Design review of a minibinder against a Flavobacteriaceae DUF4412 domain-containing protein

The starting design is a helical minibinder of 87 residues that sits against its target, a DUF4412 domain-containing protein from Flavobacteriaceae, mainly through its third and fourth helices.

Starting design: MTEERAREVFRSAFRRVRPDFSSSERRELFSELFLLFFGDIIFDGDSGFPTIIFLQRFIFLIVRGELTDERFERLLDFFLRMRRRRR

Target, possibly one domain of the full protein: MTFSKLSVLLAFVGFTSVLNAQSYLGFNLKVGDSLRISQDSKQEIVQKMNEQEHKIINNLGGDYLFYVKKKTDSSYIIDFKYESFYMKTTSNLAGPIYNVDTKKEISADDIEGQIFKGLTRSSLEINMLKSGKIVNLKGTDSLIEHMIGHLDIDSFTKEVVKESMRKEFGGQSLIESLNQFTYMYPNKKLNIGDTWKNKYTGELTSNNNWTFKASNSFNEITAKSSIALKNTEDNITMILQGTQDTTVLADKQSGWPKEATITSVAKGISIMKDMENVDIPTTITSTTIYKPLQ

Modelled complex:
Amino acid sequence: MTFSKLSVLLAFVGFTSVLNAQSYLGFNLKVGDSLRISQDSKQEIVQKMNEQEHKIINNLGGDYLFYVKKKTDSSYIIDFKYESFYMKTTSNLAGPIYNVDTKKEISADDIEGQIFKGLTRSSLEINMLKSGKIVNLKGTDSLIEHMIGHLDIDSFTKEVVKESMRKEFGGQSLIESLNQFTYMYPNKKLNIGDTWKNKYTGELTSNNNWTFKASNSFNEITAKSSIALKNTEDNITMILQGTQDTTVLADKQSGWPKEATITSVAKGISIMKDMENVDIPTTITSTTIYKPLQ
Amino acid sequence: MTEERAREVFRSAFRRVRPDFSSSERRELFSELFLLFFGDIIFDGDSGFPTIIFLQRFIFLIVRGELTDERFERLLDFFLRMRRRRR
């Protein structure tokens, strides 16, 4: 009986050692690795004025390419490219507002369509930590030049157009946007059920509480986040707060996110100066889905 | 709004701006122009984000009084090329 109990104890110790083997949660990439992934995002903005409801639906996304060009001790140098872009905007009051798709033929006199087609002609170089945090981005001047440089306009007008676009396609703005997709790992070994925290910054701020949910065919990680959106223009201020839920299915070996779903709700007010600073109740809901491309 | 009417509105605003405009007067003119043309783009147009952000920058330059006649007319022509009208 005593020897039998000792053998059982040793077996449990061995099994416990196997169960204590942690999974590394971080990027583990090599030069020449790539990811092609589609983004599809649906955003619904609801504003209530008096008894009237104005609903704007934005459907946007595209195909992305990440290519690992170089590896350092702590980071990856990655070429990032928009392979395609689309956007469709509708309103319950105004009907169709805008529709662009870079995969379709775009007429030469469709200035906005040609600008978005130019988005797909350039690549950016990102420096991404093993956590997925992007700490540097290069090539935004070239990207903006590809978007507008082909326009038959004078140099002064071209500079005005470039300046108008730097808010959305400037280096810091793009880092903030890309981090919402890539910055998800603690860069350490964890057990299933372990948690970690990180933040997104910018016009959207997000305090994220991540959980390592499962490790089967993929590593599954999830986040619950508190979010705040603050956007101030000359005559419009938007101040919203809410929550976000994220689920990521990641490749166990490389750490590449293969599938992701992000849902969010933010509520608050819009303030319009030229309407005597009337507070407009505003709700934004969003669903973003990432899926692999072949 | 017609292209002819849009030119008229912008040219009138461009001529109204004076070096001694207060910040309040510049802001009021900005809001007047932006509300008018933003509404035109949303309800009568087929144009998106690039046209709206160019409009903001164009009006900003008008109300600051920093444009020569030639530069104003070039930006106006470009805005009208970007703006699409609903069928």
């Amino acid at each position: 009986m005593t020897f039998s109990k000792l053998s059982v104890l040793l077996a449990f110790v061995g099994f416990t050692s196997v169960l204590n083997a942690q999974s590394y949660l971080g990027f583990n990439l090599k030069v020449g690795d790539s990811l092609r992934i589609s983004q599809d995002s649906k955003q619904e903005i609801v504003q209530k004025m008096n008894e009237q409801e104005h609903k704007i639906i934005n459907n946007l996304g595209g195909d992305y390419l990440f290519y690992v060009k170089k590896k350092t001790d702590s980071s990856y140098i990655i070429d990032f490219k928009y392979e395609s872009f689309y956007m469709k905007t509708t309103s319950n009051l105004a009907g169709p507002i805008y529709n662009v798709d870079t995969k379709k033929e775009i007429s030469a006199d469709d200035i906005e369509g040609q600008i978005f087609k130019g988005l797909t002609r350039s690549s950016l170089e990102i420096n991404m930590l093993k956590s997925g945090k992007i700490v540097n981005l290069k090539g935004t001047d070239s990207l903006i030049e590809h978007m507008i440089g082909h326009l038959d306009i004078d140099s002064f007008t071209k500079e005005v157009v470039k300046e108008s676009m730097r808010k959305e396609f400037g280096g810091q703005s793009l880092i903030e946007s890309l981090n919402q997709f890539t910055y998800m790992y603690p860069n350490k070994k964890l057990n299933i059920g372990d948690t970690w925290k990180n933040k997104y910054t910018g016009e959207l701020t997000s305090n994220n509480n991540w959980t390592f949910k499962a490790s089967n065919s993929f590593n599954e990680i999830t986040a619950k986040s508190s979010i705040a959106l603050k956007n101030t223009e000359d005559n419009i201020t938007m101040i919203l707060q809410g929550t976000q839920d994220t689920t990521v299915l990641a490749d166990k070996q490389s750490g590449w996110p293969k599938e992701a779903t992000i849902t969010s709700v933010a509520k608050g007010i819009s303030i319009m100066k030229d309407m005597e600073n009337v507070d407009i109740p505003t709700t934004i809901t969003s669903t973003t889905i990432y899926k692999p491309l072949q | 709004m017609t292209e002819e009417r849009a030119r008229e509105v912008f040219r009138s605003a461009f001529r109204r701006v004076r070096p001694d405009f207060s910040s309040s007067e510049r802001r009021e003119l900005f809001s007047e122009l932006f509300l008018l043309f933003f509404g035109d783009i949303i309800f009568d147009g087929d144009s998106g984000f690039p046209t709206i952000i160019f409009l903001q920058r164009f009006i900003f330059l008008i109300v600051r009084g920093e444009l020569t006649d030639e530069r104003f007319e070039r930006l106006l022509d470009f805005f009208l090329r970007m703006r699409r009208r609903r069928r």

Binder helix 3 begins beside target E112 and F116, then lays I53, F54, R57 and L61 along the target helix bearing V160 and S164. From helix 4, L75 meets target F156, T157 and V160, and F78 lies among target I111, L151, I153, T157 and V161. On helix 2, I42 rests against target I97 and F43 against target L93 and A94. All structures and binding changes described here come from a computational model that assesses predicted interfaces, and none is measured.

Trial 1 makes the binder edits R27W, R71V and F78M, and is computed to be strongly unfavorable. The model can no longer place the binder reliably. R27 has no consistent target contact to lose, whereas R71 leans on target F156 and F78 occupies the largely hydrophobic patch around target I153. Weaker packing at either site is a plausible cause, but the edits cannot be separated. The starting design remains the working design.

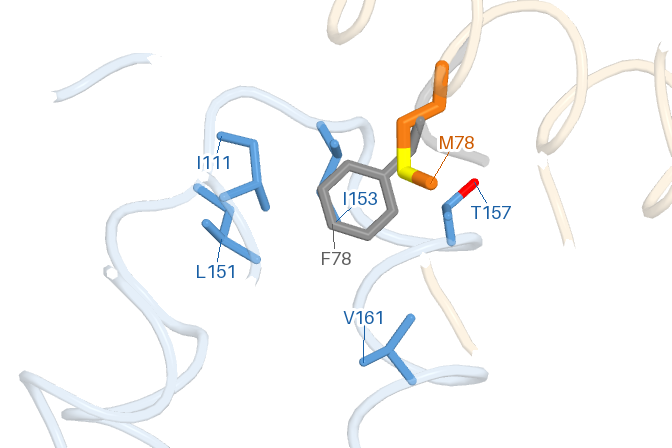
Binder edit F78M, with the old side chain in gray, the new one in orange, and target I111, L151, I153, T157 and V161 in blue. The close-ups each come from a single predicted structure, whose polar contacts are dashed; the discussion ignores those that don't recur across predictions.

Trial 2 combines I53K, R74N and R87H, and predicted binding is improved. Where I53 lies against target S164 and M165, the lysine keeps S164 and forms salt bridges with target E168 and E233, which may explain the gain. N74 trades a salt bridge to target D154 for a hydrogen bond, while binder position 87 has no stable contact before or after. Binder R84 also gains contact with target D110. All three edits enter the working design.

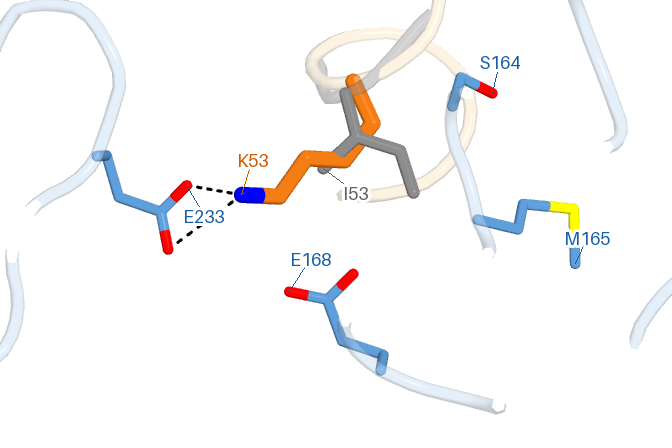
Binder edit I53K beside target S164, M165, E168 and E233.

Trial 3, F43N with R81S, is expected to reduce affinity. F43 covers target L93 and A94, but asparagine only grazes A94, and serine keeps little of the contact R81 makes with target I111. Both short polar replacements probably bury less nonpolar surface. Binder R84 and R86 also lose contacts, which gains at D46 and R85 apparently do not offset. Neither edit is kept.

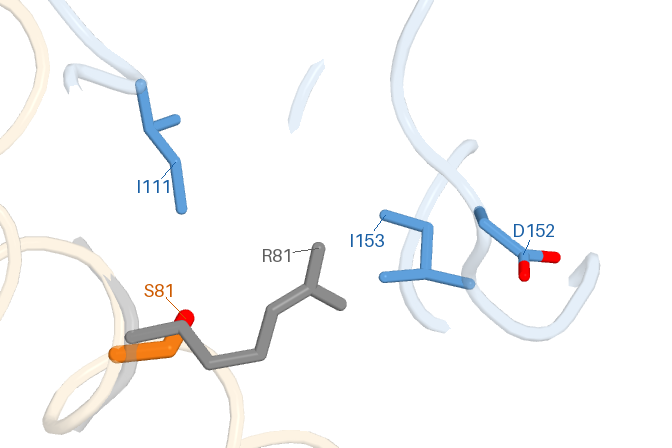
Binder edit R81S with target I111, D152 and I153.

Trial 4 introduces T51Y, R71K and L75I, and is predicted to be strongly deleterious. Y51 loses the hydrogen bonds that threonine makes to target E112, and binder G48 lets go of the same glutamate as the binder shifts. K71 still reaches target F156, while I75 keeps target F156 and T157 but loses V160. Disruption around target E112 is a likely contributor, since tyrosine cannot put its hydroxyl where threonine does. The working design stands.

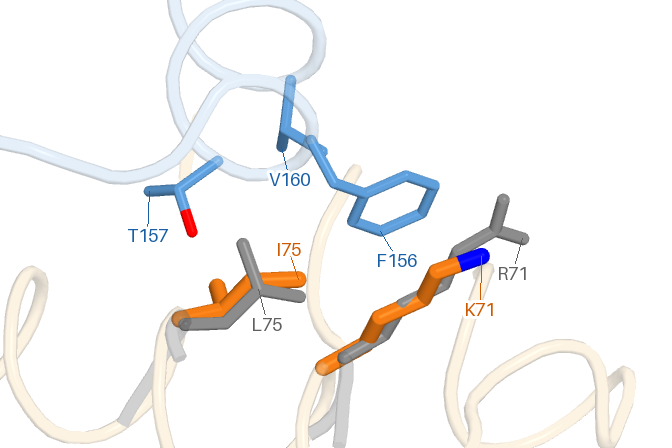
Binder edits L75I and R71K near target F156, T157 and V160.

With F30L, L35F and L61I in trial 5, predicted binding is greatly reduced. L30 gives up faint contacts with target D234, N235 and D274, the larger F35 meets target M275, and I61 stays on target V160. The binder moves, losing contacts with target A94 and I97 and the hydrogen bond from its G48 to target E112. Reshaping helix 2 may draw it away from these anchors. The edits are dropped.

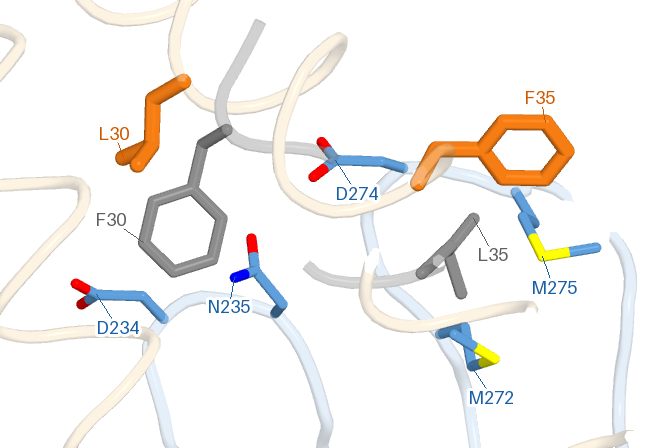
Binder edits F30L and L35F with target D234, N235, M272, D274 and M275.

Trial 6 makes I42V, F43Y and R71Y, a set computed to be strongly unfavorable. The original residues touch target I97, L93 and A94, and F156, respectively. The variant has no dependable bound arrangement, so there are no new contacts to show which edit is responsible. None is carried forward.

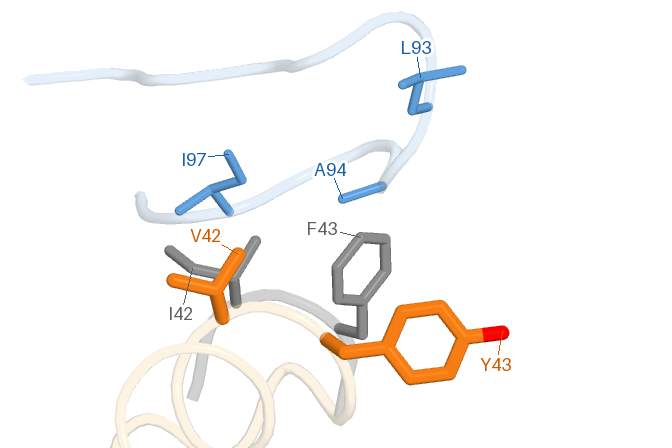
Binder edits I42V and F43Y, laid onto the working design's pose, with target L93, A94 and I97.

Trial 7 pairs F49P with P50I and is predicted to be beneficial. P49 keeps target M87 and F116 and exchanges target F169 for Y98. I50 retains target E112 and F116, adds I115, and makes a backbone hydrogen bond to E112, although binder T51 loses its own backbone bond there. Moving the proline one place earlier frees an amide NH at position 50, and this, with the added hydrophobic contact, plausibly suits the start of helix 3. Both edits join the working design.

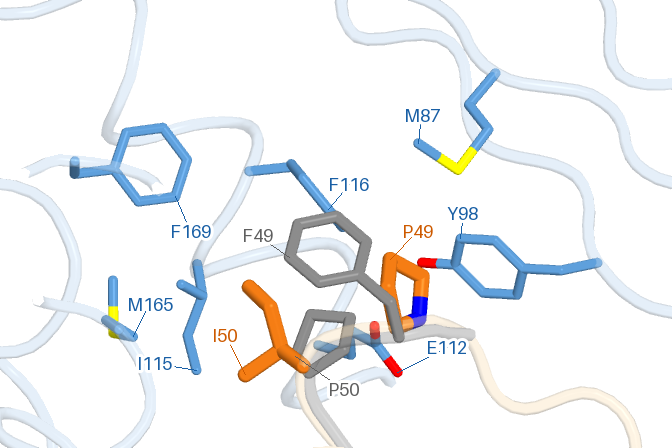
Binder edits F49P and P50I among target M87, Y98, E112, I115 and F116.

After D46E and I50L in trial 8, predicted binding is essentially unchanged. Leucine preserves the backbone hydrogen bond to target E112 and the contacts with target I115 and F116, suggesting that either aliphatic shape serves. Binder position 46 only skims the target strand around I97 with either acid. The working design keeps D46 and I50.

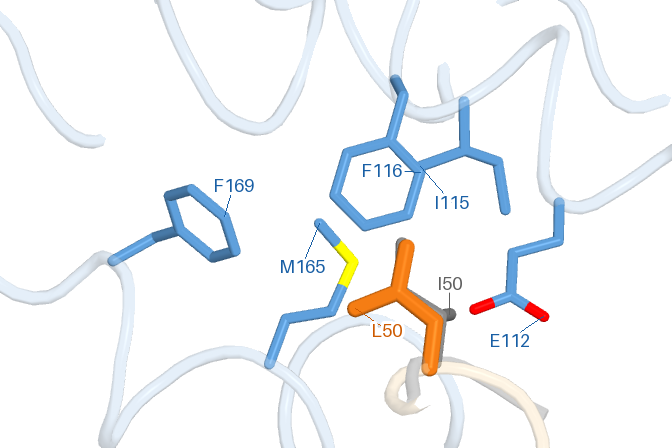
Binder edit I50L with target E112, I115, F116, M165 and F169.

Trial 9, F43L with G48M, is expected to reduce affinity sharply. L43 holds only a marginal contact with target A94. M48 reaches target Y98 but lacks the glycine's backbone hydrogen bond to target E112, perhaps because a side chain disfavors the loop shape that bond needs. Binder R84 and R86 lose their contacts too, and both edits are discarded.

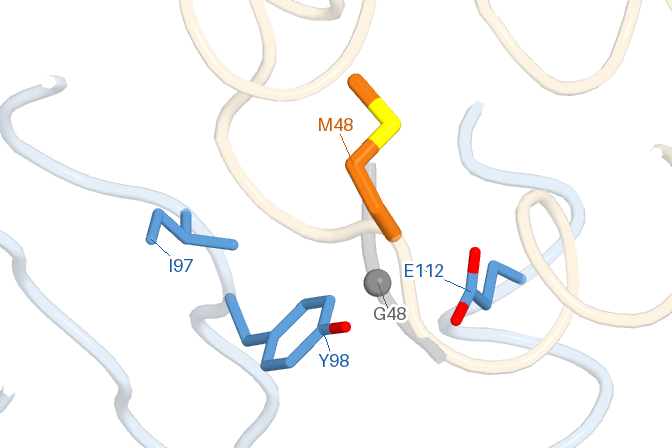
Binder edit G48M beside target I97, Y98 and E112.

Trial 10 brings in I42K, F43R and M82H, and the result is computed to be strongly unfavorable. K42 leaves target I97 and R43 finds no lasting partner, while H82 keeps target I111 and adds E112. Charged side chains are probably a poor match for the nonpolar surface at target A94 and I97. The contacts of binder R84 and R86 are again lost, and the working design stays as it is.

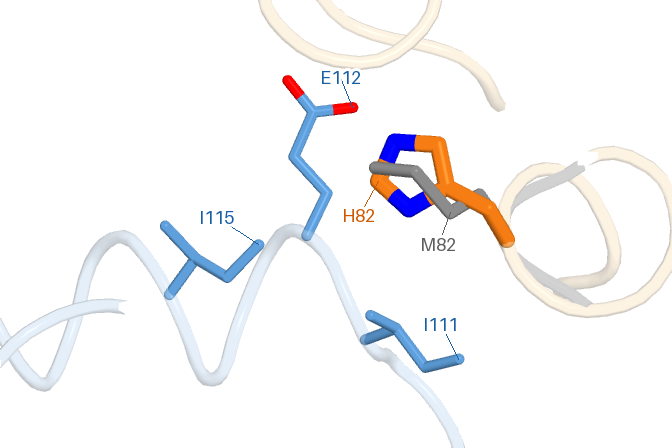
Binder edit M82H with target I111, E112 and I115.

In trial 11, I42V and R57K are predicted to be neutral. Valine still rests on target I97, and lysine spans target V160 and E163 as arginine does. This tolerance suggests that I42V alone does not account for the loss in trial 6. Neither edit is adopted.

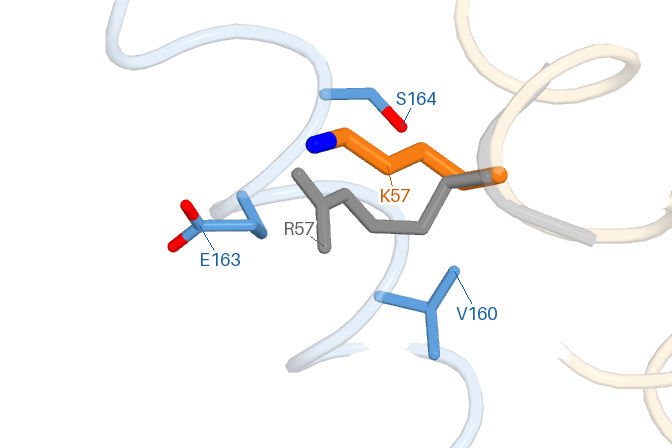
Binder edit R57K near target V160, E163 and S164.

Trial 12 makes L67K, R71P and F78W, and is predicted to be highly deleterious. No trustworthy placement of the binder emerges. L67 and R71 both lie against target F156 in the working design, so lysine brings charge to a hydrophobic contact and proline may distort helix 4. Tryptophan may also be too bulky for the patch around target I153. Any of these could contribute, and all are set aside.

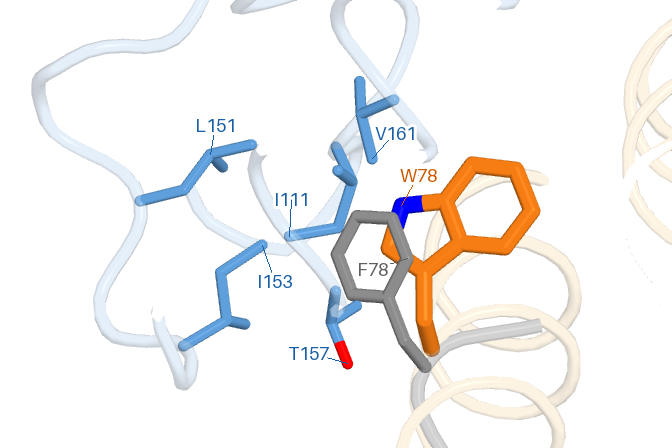
Binder edit F78W, laid onto the working design's pose, with target I111, L151, I153, T157 and V161.

Trial 13 combines R27S, F43M and R57Q, leaving predicted binding about unchanged. S27 remains at the fringe near target D274, and methionine maintains the contact with target A94. Q57 keeps target V160 but loses E163, so a positive charge at binder position 57 appears dispensable. The edits are not retained.

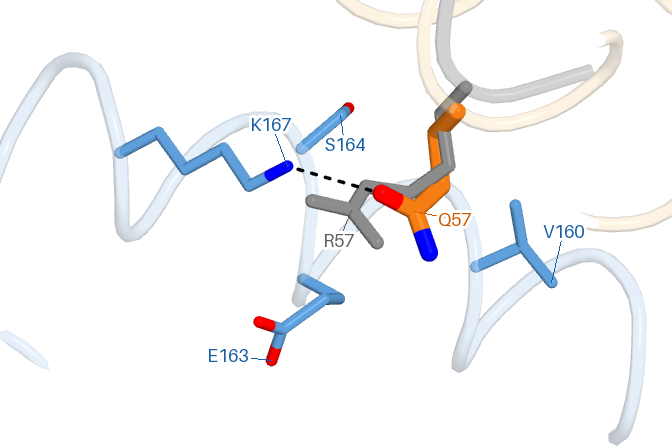
Binder edit R57Q with target V160, E163, S164 and K167.

Trial 14, R27K with Q56E, is computed to be neutral. K27 loses a glancing contact with target D274, and E56 puts a negative charge near target D234. The like charges carry no evident cost, possibly because this edge is exposed to solvent. The working design is unaltered.

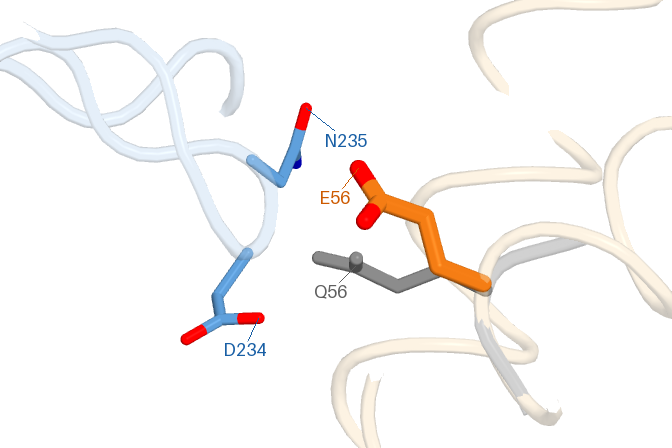
Binder edit Q56E beside target D234 and N235.

Trial 15 introduces F34M, F78K and R81I, which together are expected to reduce affinity greatly. The model cannot settle on how this variant sits. In the working design F34 only brushes target N235, and R81 is similarly peripheral near target I111. That makes a lysine in the hydrophobic site of binder F78 the likeliest cause, though it is not tested alone. The edits are rejected.

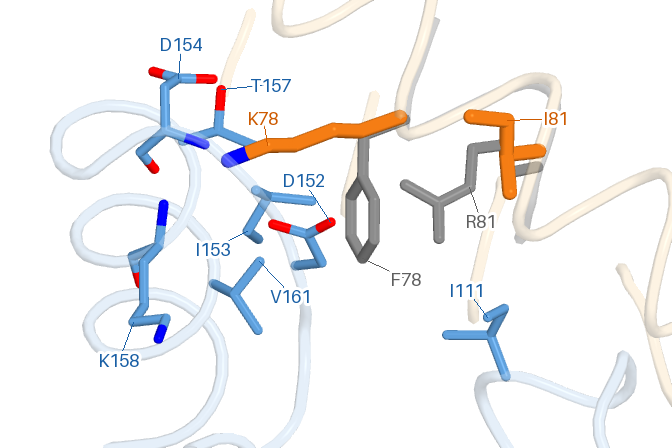
Binder edits F78K and R81I, laid onto the working design's pose, with target I111, D152, I153, T157 and V161.

The best design overall is the one from trial 7, carrying F49P, P50I, I53K, R74N and R87H. Its predicted binding is greatly improved over the start, and its interface is modelled with confidence.

Final design: MTEERAREVFRSAFRRVRPDFSSSERRELFSELFLLFFGDIIFDGDSGPITIKFLQRFIFLIVRGELTDERFENLLDFFLRMRRRRH

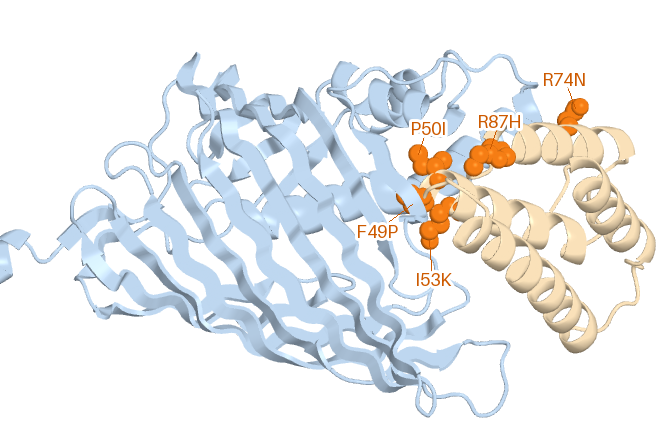
The final complex, with the target in pale blue, the binder in pale orange, and side chains that differ from the start as orange spheres.

The predictions favor a binder that covers this target's hydrophobic surfaces while offering hydrogen bonds to target E112. At the start of binder helix 3, that means glycine at 48, proline at 49, isoleucine or leucine at 50 and threonine at 51. Binder F54, L61, L67, R71, L75, F78 and M82 cover the surface from target I111 to F156 and V161. On helix 2, isoleucine or valine suits position 42, and phenylalanine or methionine suits 43. K53 and N74 are favored as part of a group, though the K53 salt bridges are not evident in the final interface, where it lies near the like charge of target K167. Binder positions 27, 46, 56 and 57 accept the polar replacements tried.

The predictions argue against charge at binder positions 42 and 43, bulky residues at 48 and 51, and reshaping around 30 and 35. Every variant that replaces F78 or R71 also has much weaker predicted binding. Each of these cautions rests on combined edits, so the safest reading is to keep those residues until single edits show which ones matter.